The target was a bacterial putative Se/S carrier protein-like domain-containing protein.

Target sequence: MKVPMSVLLVYSTSHALRIEKMLKEREIPCRLVPVPRHLSSDCGTCVRFAASDSEAAKEAVDQSGIEIQGIFEV

Starting antibody Fv, numbered sequentially along each chain: VH: QVQLVQSGAEVKKPGASVKVSCKASGYITKDDVINWVRQATGQGLEWMGWIFLNGDNAGYAQKFQGRVTMTRNTSISTAYMELSSLRSEDTAVYYCARFEEDGHSTYLAYWGQGTTVTVSS VL: QSVLTQPPSVSAAPGQKVTISCSGSSSDFEDTGVSWYQQLPGTAPKLLIYDNNKRPSGIPDRFSGSKSGTSATLGITGLQTGDEADYYCGTLGYDDQLFFVFGGGTKLTVL

The two are predicted to dock like this:
């Protein structure tokens, strides 16, 4: 059974690195992956996590003030 | 317009440490990531790690864990790479290079001139 | 970690065409953008190609790039003696951390 996943798209690799660190500090499992080629992005790196964590991830990002392009199920 | 200027050549004995600097000028942003790459004579390019120019986060290649420290002085836009416990195998040209982003690509668009480090007995 | 494999050398006569391959071992490689670097003797590497097939300003169009599946290719047409150099592919790698990886390099000889 495959776990549904989401990716969080960012504007730079620096933003991806900051967000990965922040989510891990909040005990949200995630990793950096290349952006799937069917998605358009300003940066080739995104943050991937379980889709069930998307609301928690969005809340964390909103509180941080780090600008993102969006969160998408993949 | 973006320039990376590195410190001068170094000659070191085995067991010593070396610290190479890389000053960035031109268009500089808080998101700049400086990479360090070395190349021994007749060998390929070897990535060592990266550091934020405006932040404390860094990542190191597994081969250099425990021997390399990357730091920065944001006020003068300068990154540093320090390699300790030097051996003859560390004799190389050390480059700094800056990430650039476009679409699905992150790449090393700007390179410093290189710093030759010679480790000899 | 990811490995990028290049042939150690290639050669051709002036005016001819060569290609240099770069094969990735990681499944993430299929989605990454490959960059290519030229290193003339005694100089720092210089960006030739980014995002598989894009040329920065100032790079002539006889340098081209492509990528399909696990393989990327640098193409050079109209070879000149000044093209003798080492050529490296590179891309981001993804593991427990983000890193950058280079191929082993390809020496181009123009005979």
């Amino acid at each position: 059974m495959k776990v549904p996943m989401s990716v969080l798209l960012v504007y730079s690799t620096s933003h991806a690195l900051r967000i990965e660190k922040m989510l891990k500090e909040r005990e949200i499992p995630c990793r950096l992956v290349p952006v799937p080629r069917h998605l358009s992005s300003d940066c080739g790196t995104c943050v991937r996590f379980a889709a069930s964590d998307s609301e928690a991830a969005k809340e964390a990002v909103d509180q941080s003030g780090i600008e993102i392009q969006g969160i998408f199920e993949v | 317009q973006v320039q990376l200027v590195q410190s001068g050549a170094e000659v070191k004995k085995p067991g010593a440490s070396v610290k190479v600097s890389c000053k960035a000028s031109g268009y500089i942003t808080k998101d700049d990531v400086i990479n360090w790459v070395r190349q021994a004579t007749g060998q390929g390019l070897e990535w060592m790690g990266w550091i934020f120019l405006n932040g404390d986060n860094a990542g190191y290649a597994q081969k250099f864990q425990g021997r390399v420290t990357m730091t920065r002085n944001t006020s003068i836009s300068t990154a540093y790479m320090e390699l300790s416990s030097l051996r003859s195998e560390d004799t190389a040209v050390y480059y700094c290079a800056r990430f650039e982003e476009d679409g699905h690509s992150t790449y090393l668009a700007y390179w410093g001139q290189g710093t030759t480090v010679t480790v000899s007995s | 970690q990811s490995v990028l494999t290049q042939p150690p050398s290639v050669s051709a006569a002036p005016g001819q065409k060569v290609t240099i391959s770069c094969s990735g071992s990681s499944s993430d490689f299929e989605d990454t953008g490959v960059s290519w670097y030229q290193q003339l003797p005694g100089t720092a590497p210089k960006l030739l190609i980014y995002d598989n097939n894009k040329r920065p300003s100032g790079i002539p169009d006889r340098f081209s790039g492509s990528k399909s599946g696990t393989s990327a290719t640098l193409g050079i047409t109209g070879l000149q003696t000044g093209d003798e150099a080492d050529y490296y592919c590179g891309t981001l790698g993804y593991d427990d951390q983000l890193f950058f990886v280079f191929g082993g390099g390809t020496k181009l000889t123009v005979l």

All structures and binding changes here were computed, not measured, and reflect how a structure prediction model rated each variant's interface.

## Round 1: VL Y94M

VL Y94M, in CDR-L3, was disfavored by the calculation. The tyrosine had rested against target L32, V33, P34 and T45 and hydrogen-bonded to T45. Methionine reached the same residues but lacked the ring and that bond, so either loss could have mattered.

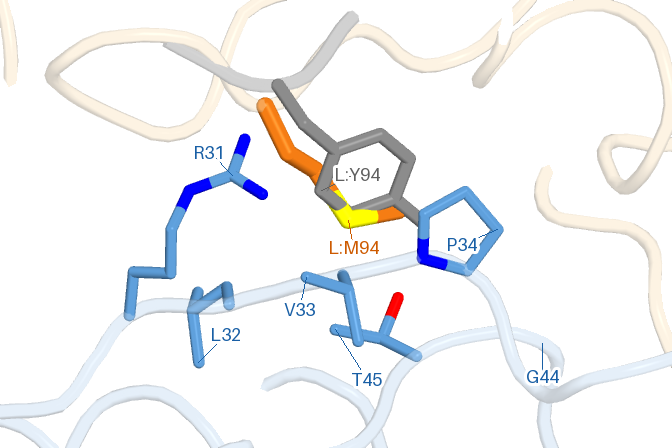
VL Y94M beside target R31–P34 and T45, with the old side chain gray, the new one orange and target residues blue. Dashes in these pictures mark polar contacts in a single prediction; the text goes by what most predictions agree on, which may be fewer bonds.

## Round 2: VL D31N + Y94H

VL D31N + Y94H came out behind the start in the prediction. Histidine preserved the tyrosine's packing partners and its bond to target T45, while in CDR-L1 the asparagine stayed on target P34 but lost a backbone hydrogen bond to R37. Keeping the T45 bond was evidently not enough, though either mutation could have been responsible.

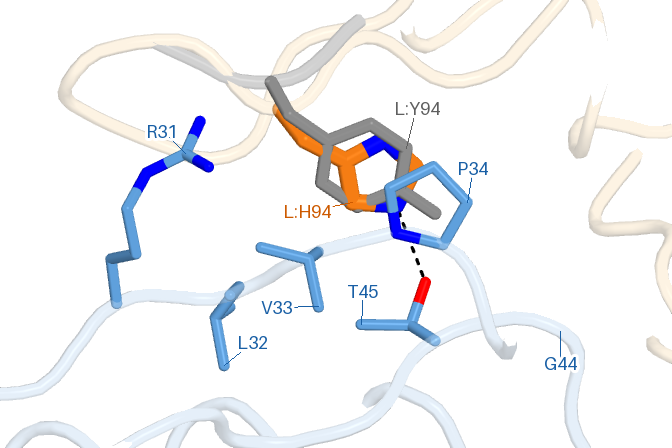
VL Y94H with target R31–P34 and T45.

## Round 3: VH E101Y

VH E101Y was predicted to be harmful. This CDR-H3 glutamate had fitted against target S12 and T13 at the start of a helix, hydrogen-bonding to the backbone and side chain of T13. The variant could not be placed reliably, but a bulky ring is plausibly a poor substitute for a carboxylate there.

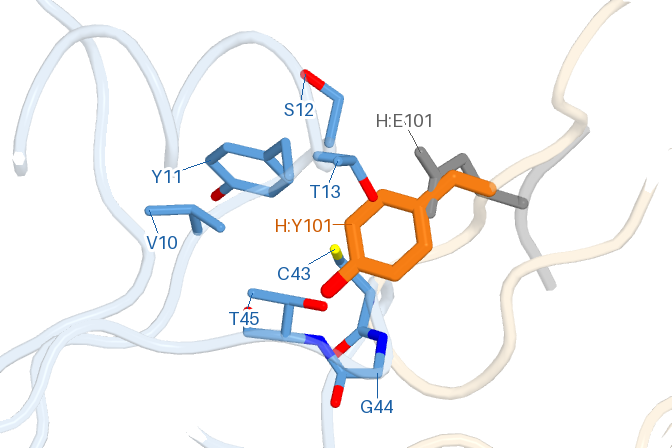
VH E101Y laid onto the earlier pose, near target S12, T13 and C43.

## Round 4: VH V33I

The calculation favored VH V33I, making this the best design so far. In CDR-H1, valine had only grazed target S14, whereas isoleucine nestled against T13 and S14. Backbone hydrogen bonds also appeared from VH N54 to target R18 and from VL D95 to target R31, so the benefit need not have come from local packing.

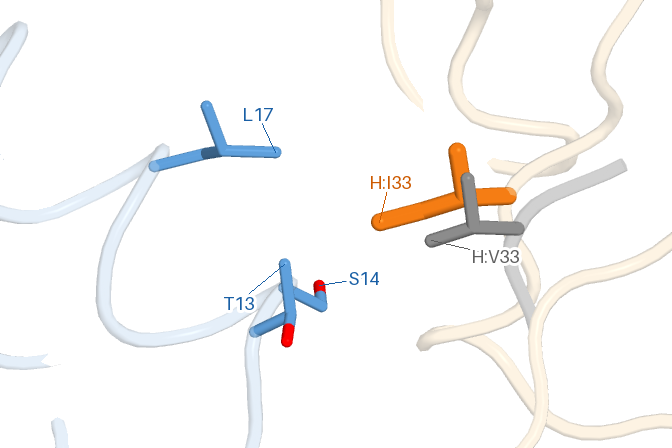
VH V33I with target T13, S14 and L17.

## Round 5: VL D31E + D95E

VL D31E + D95E came out level in the prediction and was not kept. VL E31 still touched target P34 and R37, trading a salt bridge for a hydrogen bond to the arginine's backbone. VL E95 lost the backbone bond to target R31. Lengthening these acids together seemed to offer nothing.

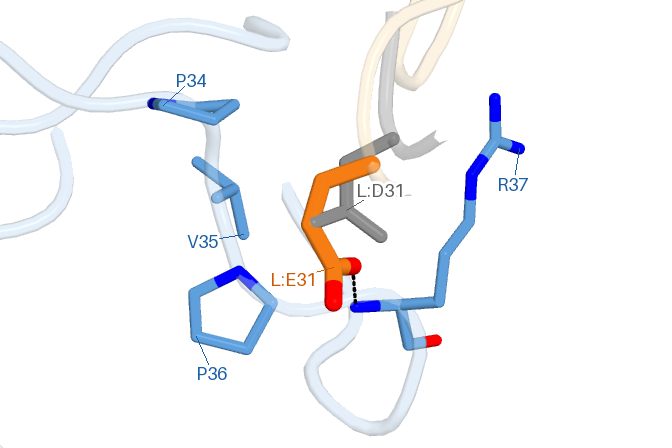
VL D31E alongside target P34–R37.

## Round 6: VL L92G

VL L92G was strongly disfavored by the calculation. The leucine had hardly reached target T45, and the variant had no dependable pose, so direct contacts did not explain the drop. The side chain may have braced CDR-L3, where glycine would leave a cavity and a looser backbone.

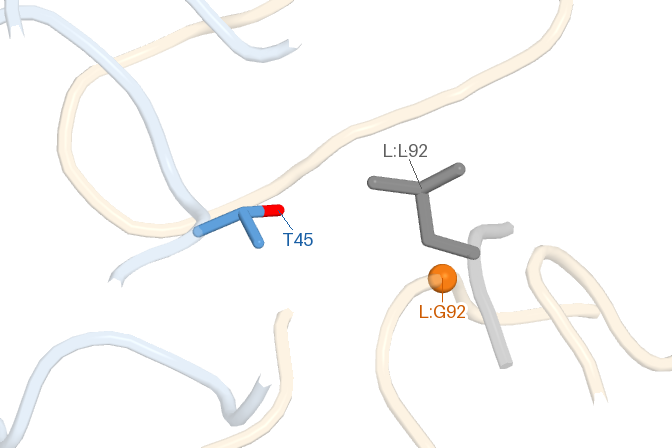
VL L92G near target T45.

## Round 7: VH T106G

VH T106G was predicted to be harmless but was not adopted. CDR-H3 lost the threonine's hydrogen bond to target T13, and backbone bonds from VH K30 and N54 to target R18 also went. VH F99 came to lie against target T13, perhaps compensating.

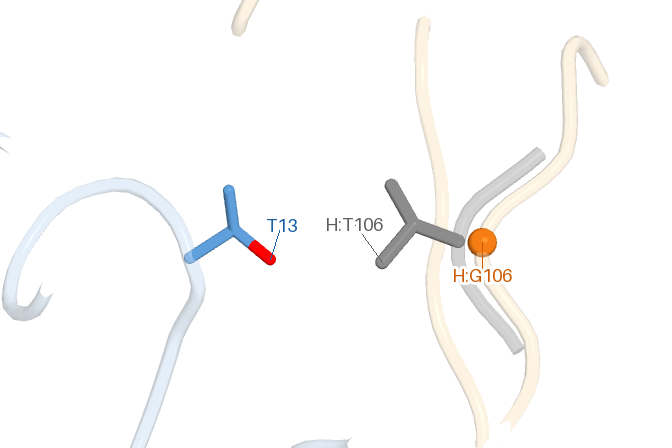
VH T106G near target T13.

## Round 8: VH K30E

The charge reversal VH K30E left the prediction essentially unchanged and was set aside. The CDR-H1 lysine had bonded to target R18 through its backbone, and glutamate found no lasting partner. An acid might seem suited to that arginine, but no salt bridge formed.

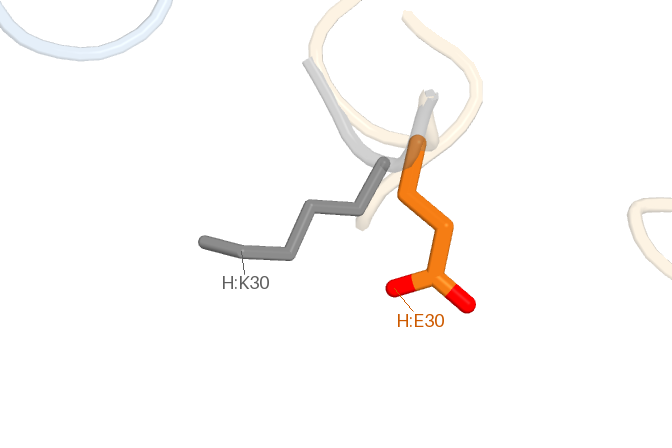
VH K30E, with no target residue close enough to draw.

## Round 9: VH K30W + I33T

VH K30W + I33T roughly tied with the best design so far in the calculation and was not retained. Neither new residue held a target contact, so the bond to target R18 and the packing against T13 and S14 disappeared. Gains elsewhere, including a salt bridge from VL D28 to target R31, may have offset this.

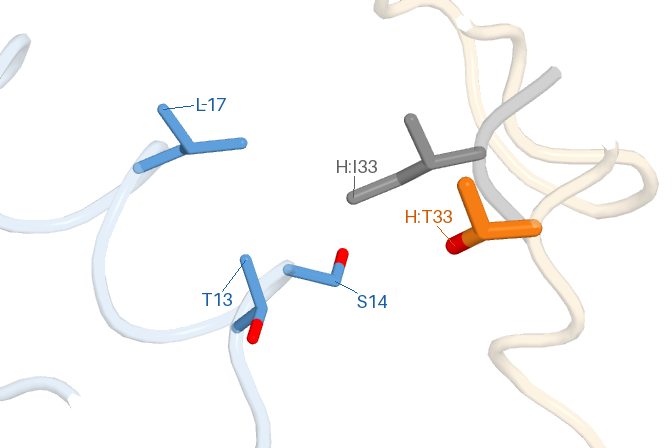
VH I33T with target T13, S14 and L17.

## Round 10: VL Y94M

VL Y94M, now in the design carrying VH I33, again came out behind in the prediction. Methionine kept the backbone bond to target R31 and the same packing partners, but lost the hydrogen bond to T45. A flexible hydrophobic chain apparently could not stand in for tyrosine.

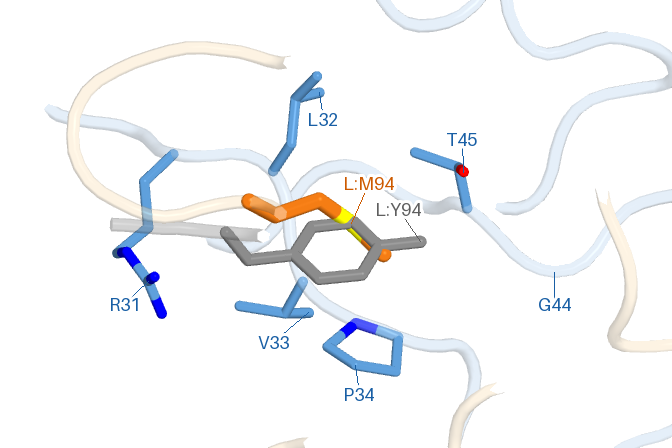
VL Y94M against target R31–P34 and T45.

## Round 11: VL Y94F

VL Y94F was predicted to be harmless, though tyrosine stayed in the design. Phenylalanine covered target L32, V33, P34 and T45 without hydrogen-bonding to R31 or T45. Set beside the methionine results, this suggested that the six-membered aromatic ring mattered more than the hydroxyl.

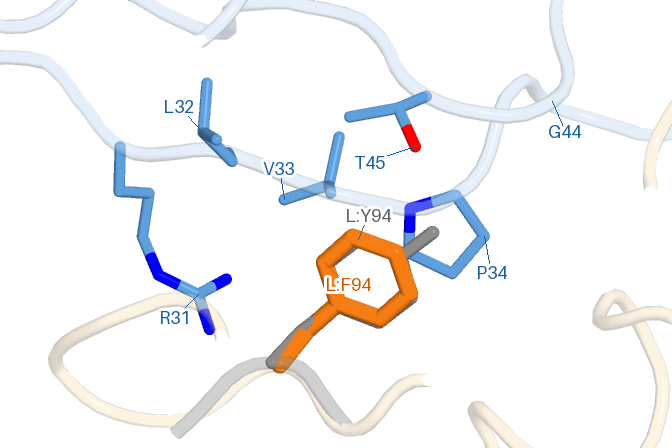
VL Y94F against target R31–P34 and T45.

## Round 12: VH H104R

VH H104R came out ahead in the prediction and was carried forward. Histidine had simply leaned on target V35. Arginine extended from CDR-H3 to touch target V35 and G44 and hydrogen-bond to the backbone of V35, P36 and L39. Its reach and hydrogen-bond donors probably suited the carbonyls of this loop, outweighing backbone bonds lost by VL D31 and D95.

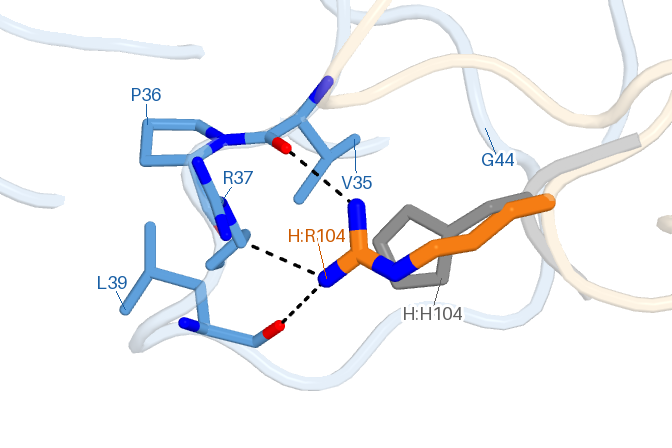
VH H104R among target V35, P36, R37, L39 and G44.

## Round 13: VL E30W

The calculation disfavored VL E30W. The CDR-L1 glutamate had only brushed target R37, tryptophan made no persistent contact, and VL Y94 lost its backbone bond to target R31. These changes explained little, though removing negative charge near an arginine may have contributed.

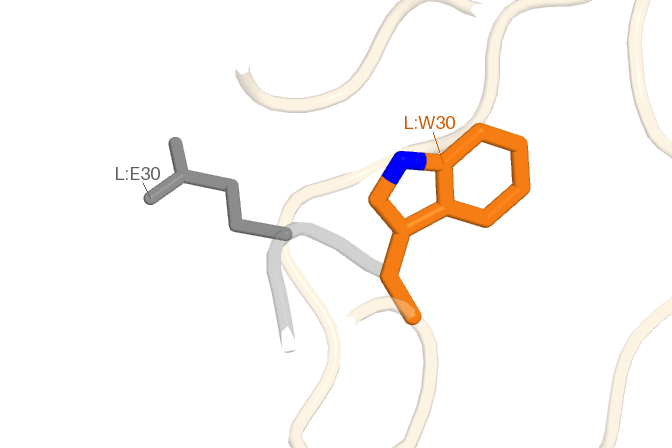
VL E30W, with the old binder laid onto the new pose and no target residue close enough to draw.

## Round 14: VL L98V

VL L98V was predicted to be harmful. Both CDR-L3 side chains touched target L17 and L32, but the shorter valine presumably filled this hydrophobic patch less snugly. VH N57 also lost contact with target K21.

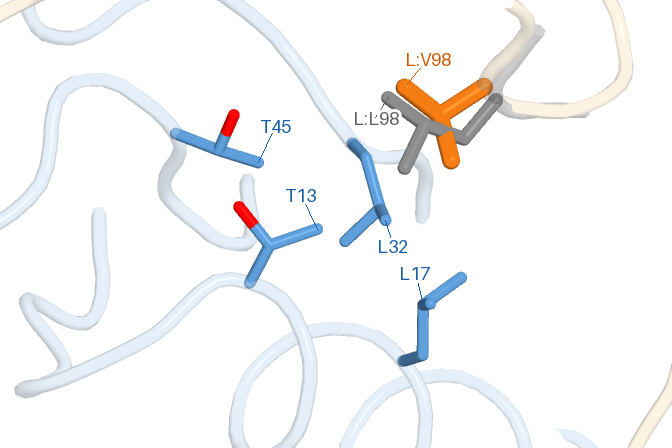
VL L98V with target T13, L17, L32 and T45.

## Round 15: VH F52W + G103D

VH F52W + G103D fell behind in the prediction. In CDR-H2, tryptophan retained contact with target S14 and R18 but lost L17. In CDR-H3, aspartate shifted a backbone-to-backbone hydrogen bond from target G44 to C43. VL L98 also left target L32. Added bulk at either site could have disturbed the fit.

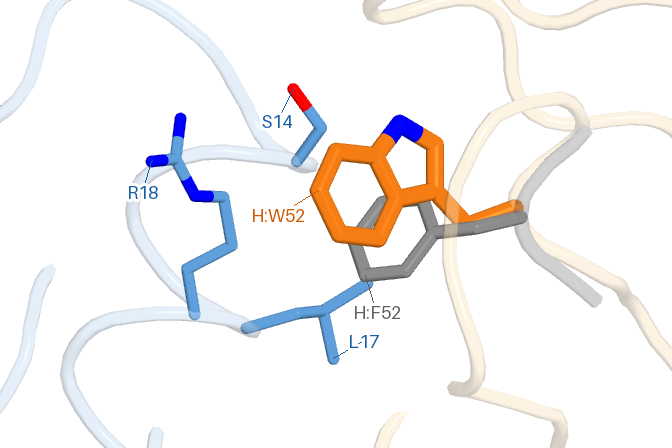
VH F52W beside target S14, L17 and R18.

## Round 16: VL T32E + Y94L

VL T32E + Y94L came out far behind in the prediction. Both original residues had pressed against target P34, and the variant yielded no trustworthy pose. Losing the aromatic ring fitted the earlier pattern, but placing a charge beside the proline might also have been costly.

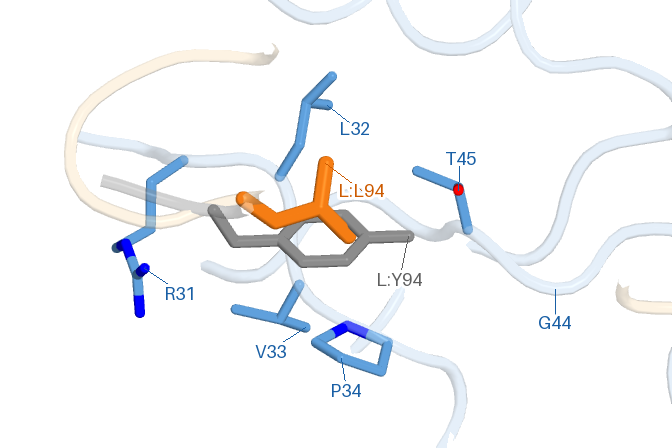
VL Y94L with target R31–P34 and T45.

## Round 17: VH F52D + T106G

VH F52D + T106G was favored by the calculation and became the best design so far. Aspartate exchanged the ring's packing on target S14, L17 and R18 for a hydrogen bond to S14, while glycine gave up the bond to T13. VH D31 released target S14 and R18, and VH K30 engaged target Y11, S12 and D42. That rearrangement may have supplied the gain. VH T106G alone had been neutral, but in an earlier design, so the credit remained uncertain.

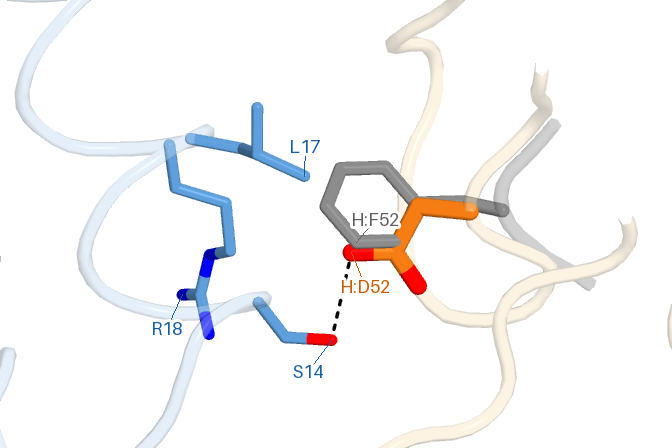
VH F52D beside target S14, L17 and R18.

## Round 18: VH D52F + VH G55E + VL F99T

VH D52F + VH G55E + VL F99T was predicted to be helpful and was kept. The restored phenylalanine again covered target S14, L17 and R18, and the new CDR-H2 glutamate formed a salt bridge with R18, where glycine had made no regular contact. VH D31 returned to target S14 and VH K30 to target R18. VL residue 99 had no steady hold on the target before or after. The salt bridge was a plausible source of the gain, but no variant isolated it.

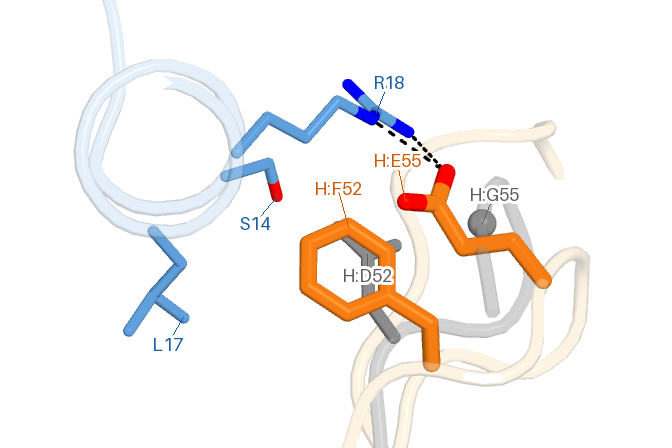
VH D52F + G55E beside target S14, L17 and R18.

## The final design

The overall best carried VH V33I + G55E + H104R + T106G and VL F99T. It came out far ahead of the start in the prediction, with a confidently modelled interface.

Final sequence: VH: QVQLVQSGAEVKKPGASVKVSCKASGYITKDDIINWVRQATGQGLEWMGWIFLNEDNAGYAQKFQGRVTMTRNTSISTAYMELSSLRSEDTAVYYCARFEEDGRSGYLAYWGQGTTVTVSS VL: QSVLTQPPSVSAAPGQKVTISCSGSSSDFEDTGVSWYQQLPGTAPKLLIYDNNKRPSGIPDRFSGSKSGTSATLGITGLQTGDEADYYCGTLGYDDQLTFVFGGGTKLTVL

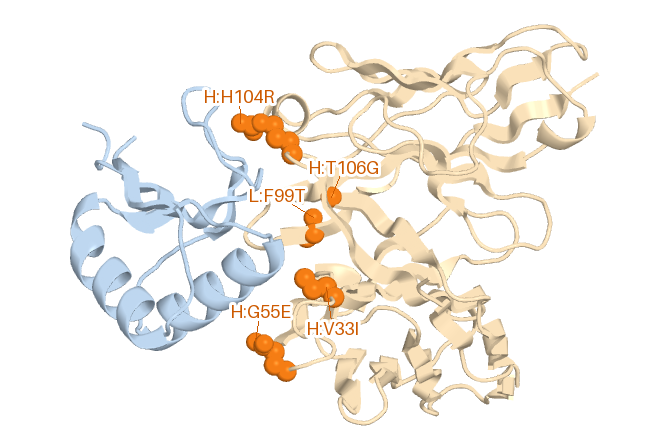
The final complex, target pale blue and binder pale orange, with side chains that differ from the start as orange spheres.

## What this target wants

Over target L32–P34 and T45, the predictions favored tyrosine or phenylalanine at VL 94, with leucine at VL 98 spanning target L17 and L32. Along the target's V35–L39 loop, they preferred arginine to histidine at VH 104, although of its backbone bonds only that to target V35 persisted in the final model.

At the target helix, they favored glutamate at VH 101 for target T13, and isoleucine over valine at VH 33. The best combination put aromatic VH W50 and F52 on target L17 and acidic VH D31 and E55 around target R18, although aspartate at VH 52 also appeared in a favored variant.

The calculation argued against methionine at VL 94, valine at VL 98, and large aromatics in place of the glutamates at VH 101 and VL 30. Among single mutations, it most strongly disfavored replacing VL L92 with glycine, even though that leucine scarcely met the target.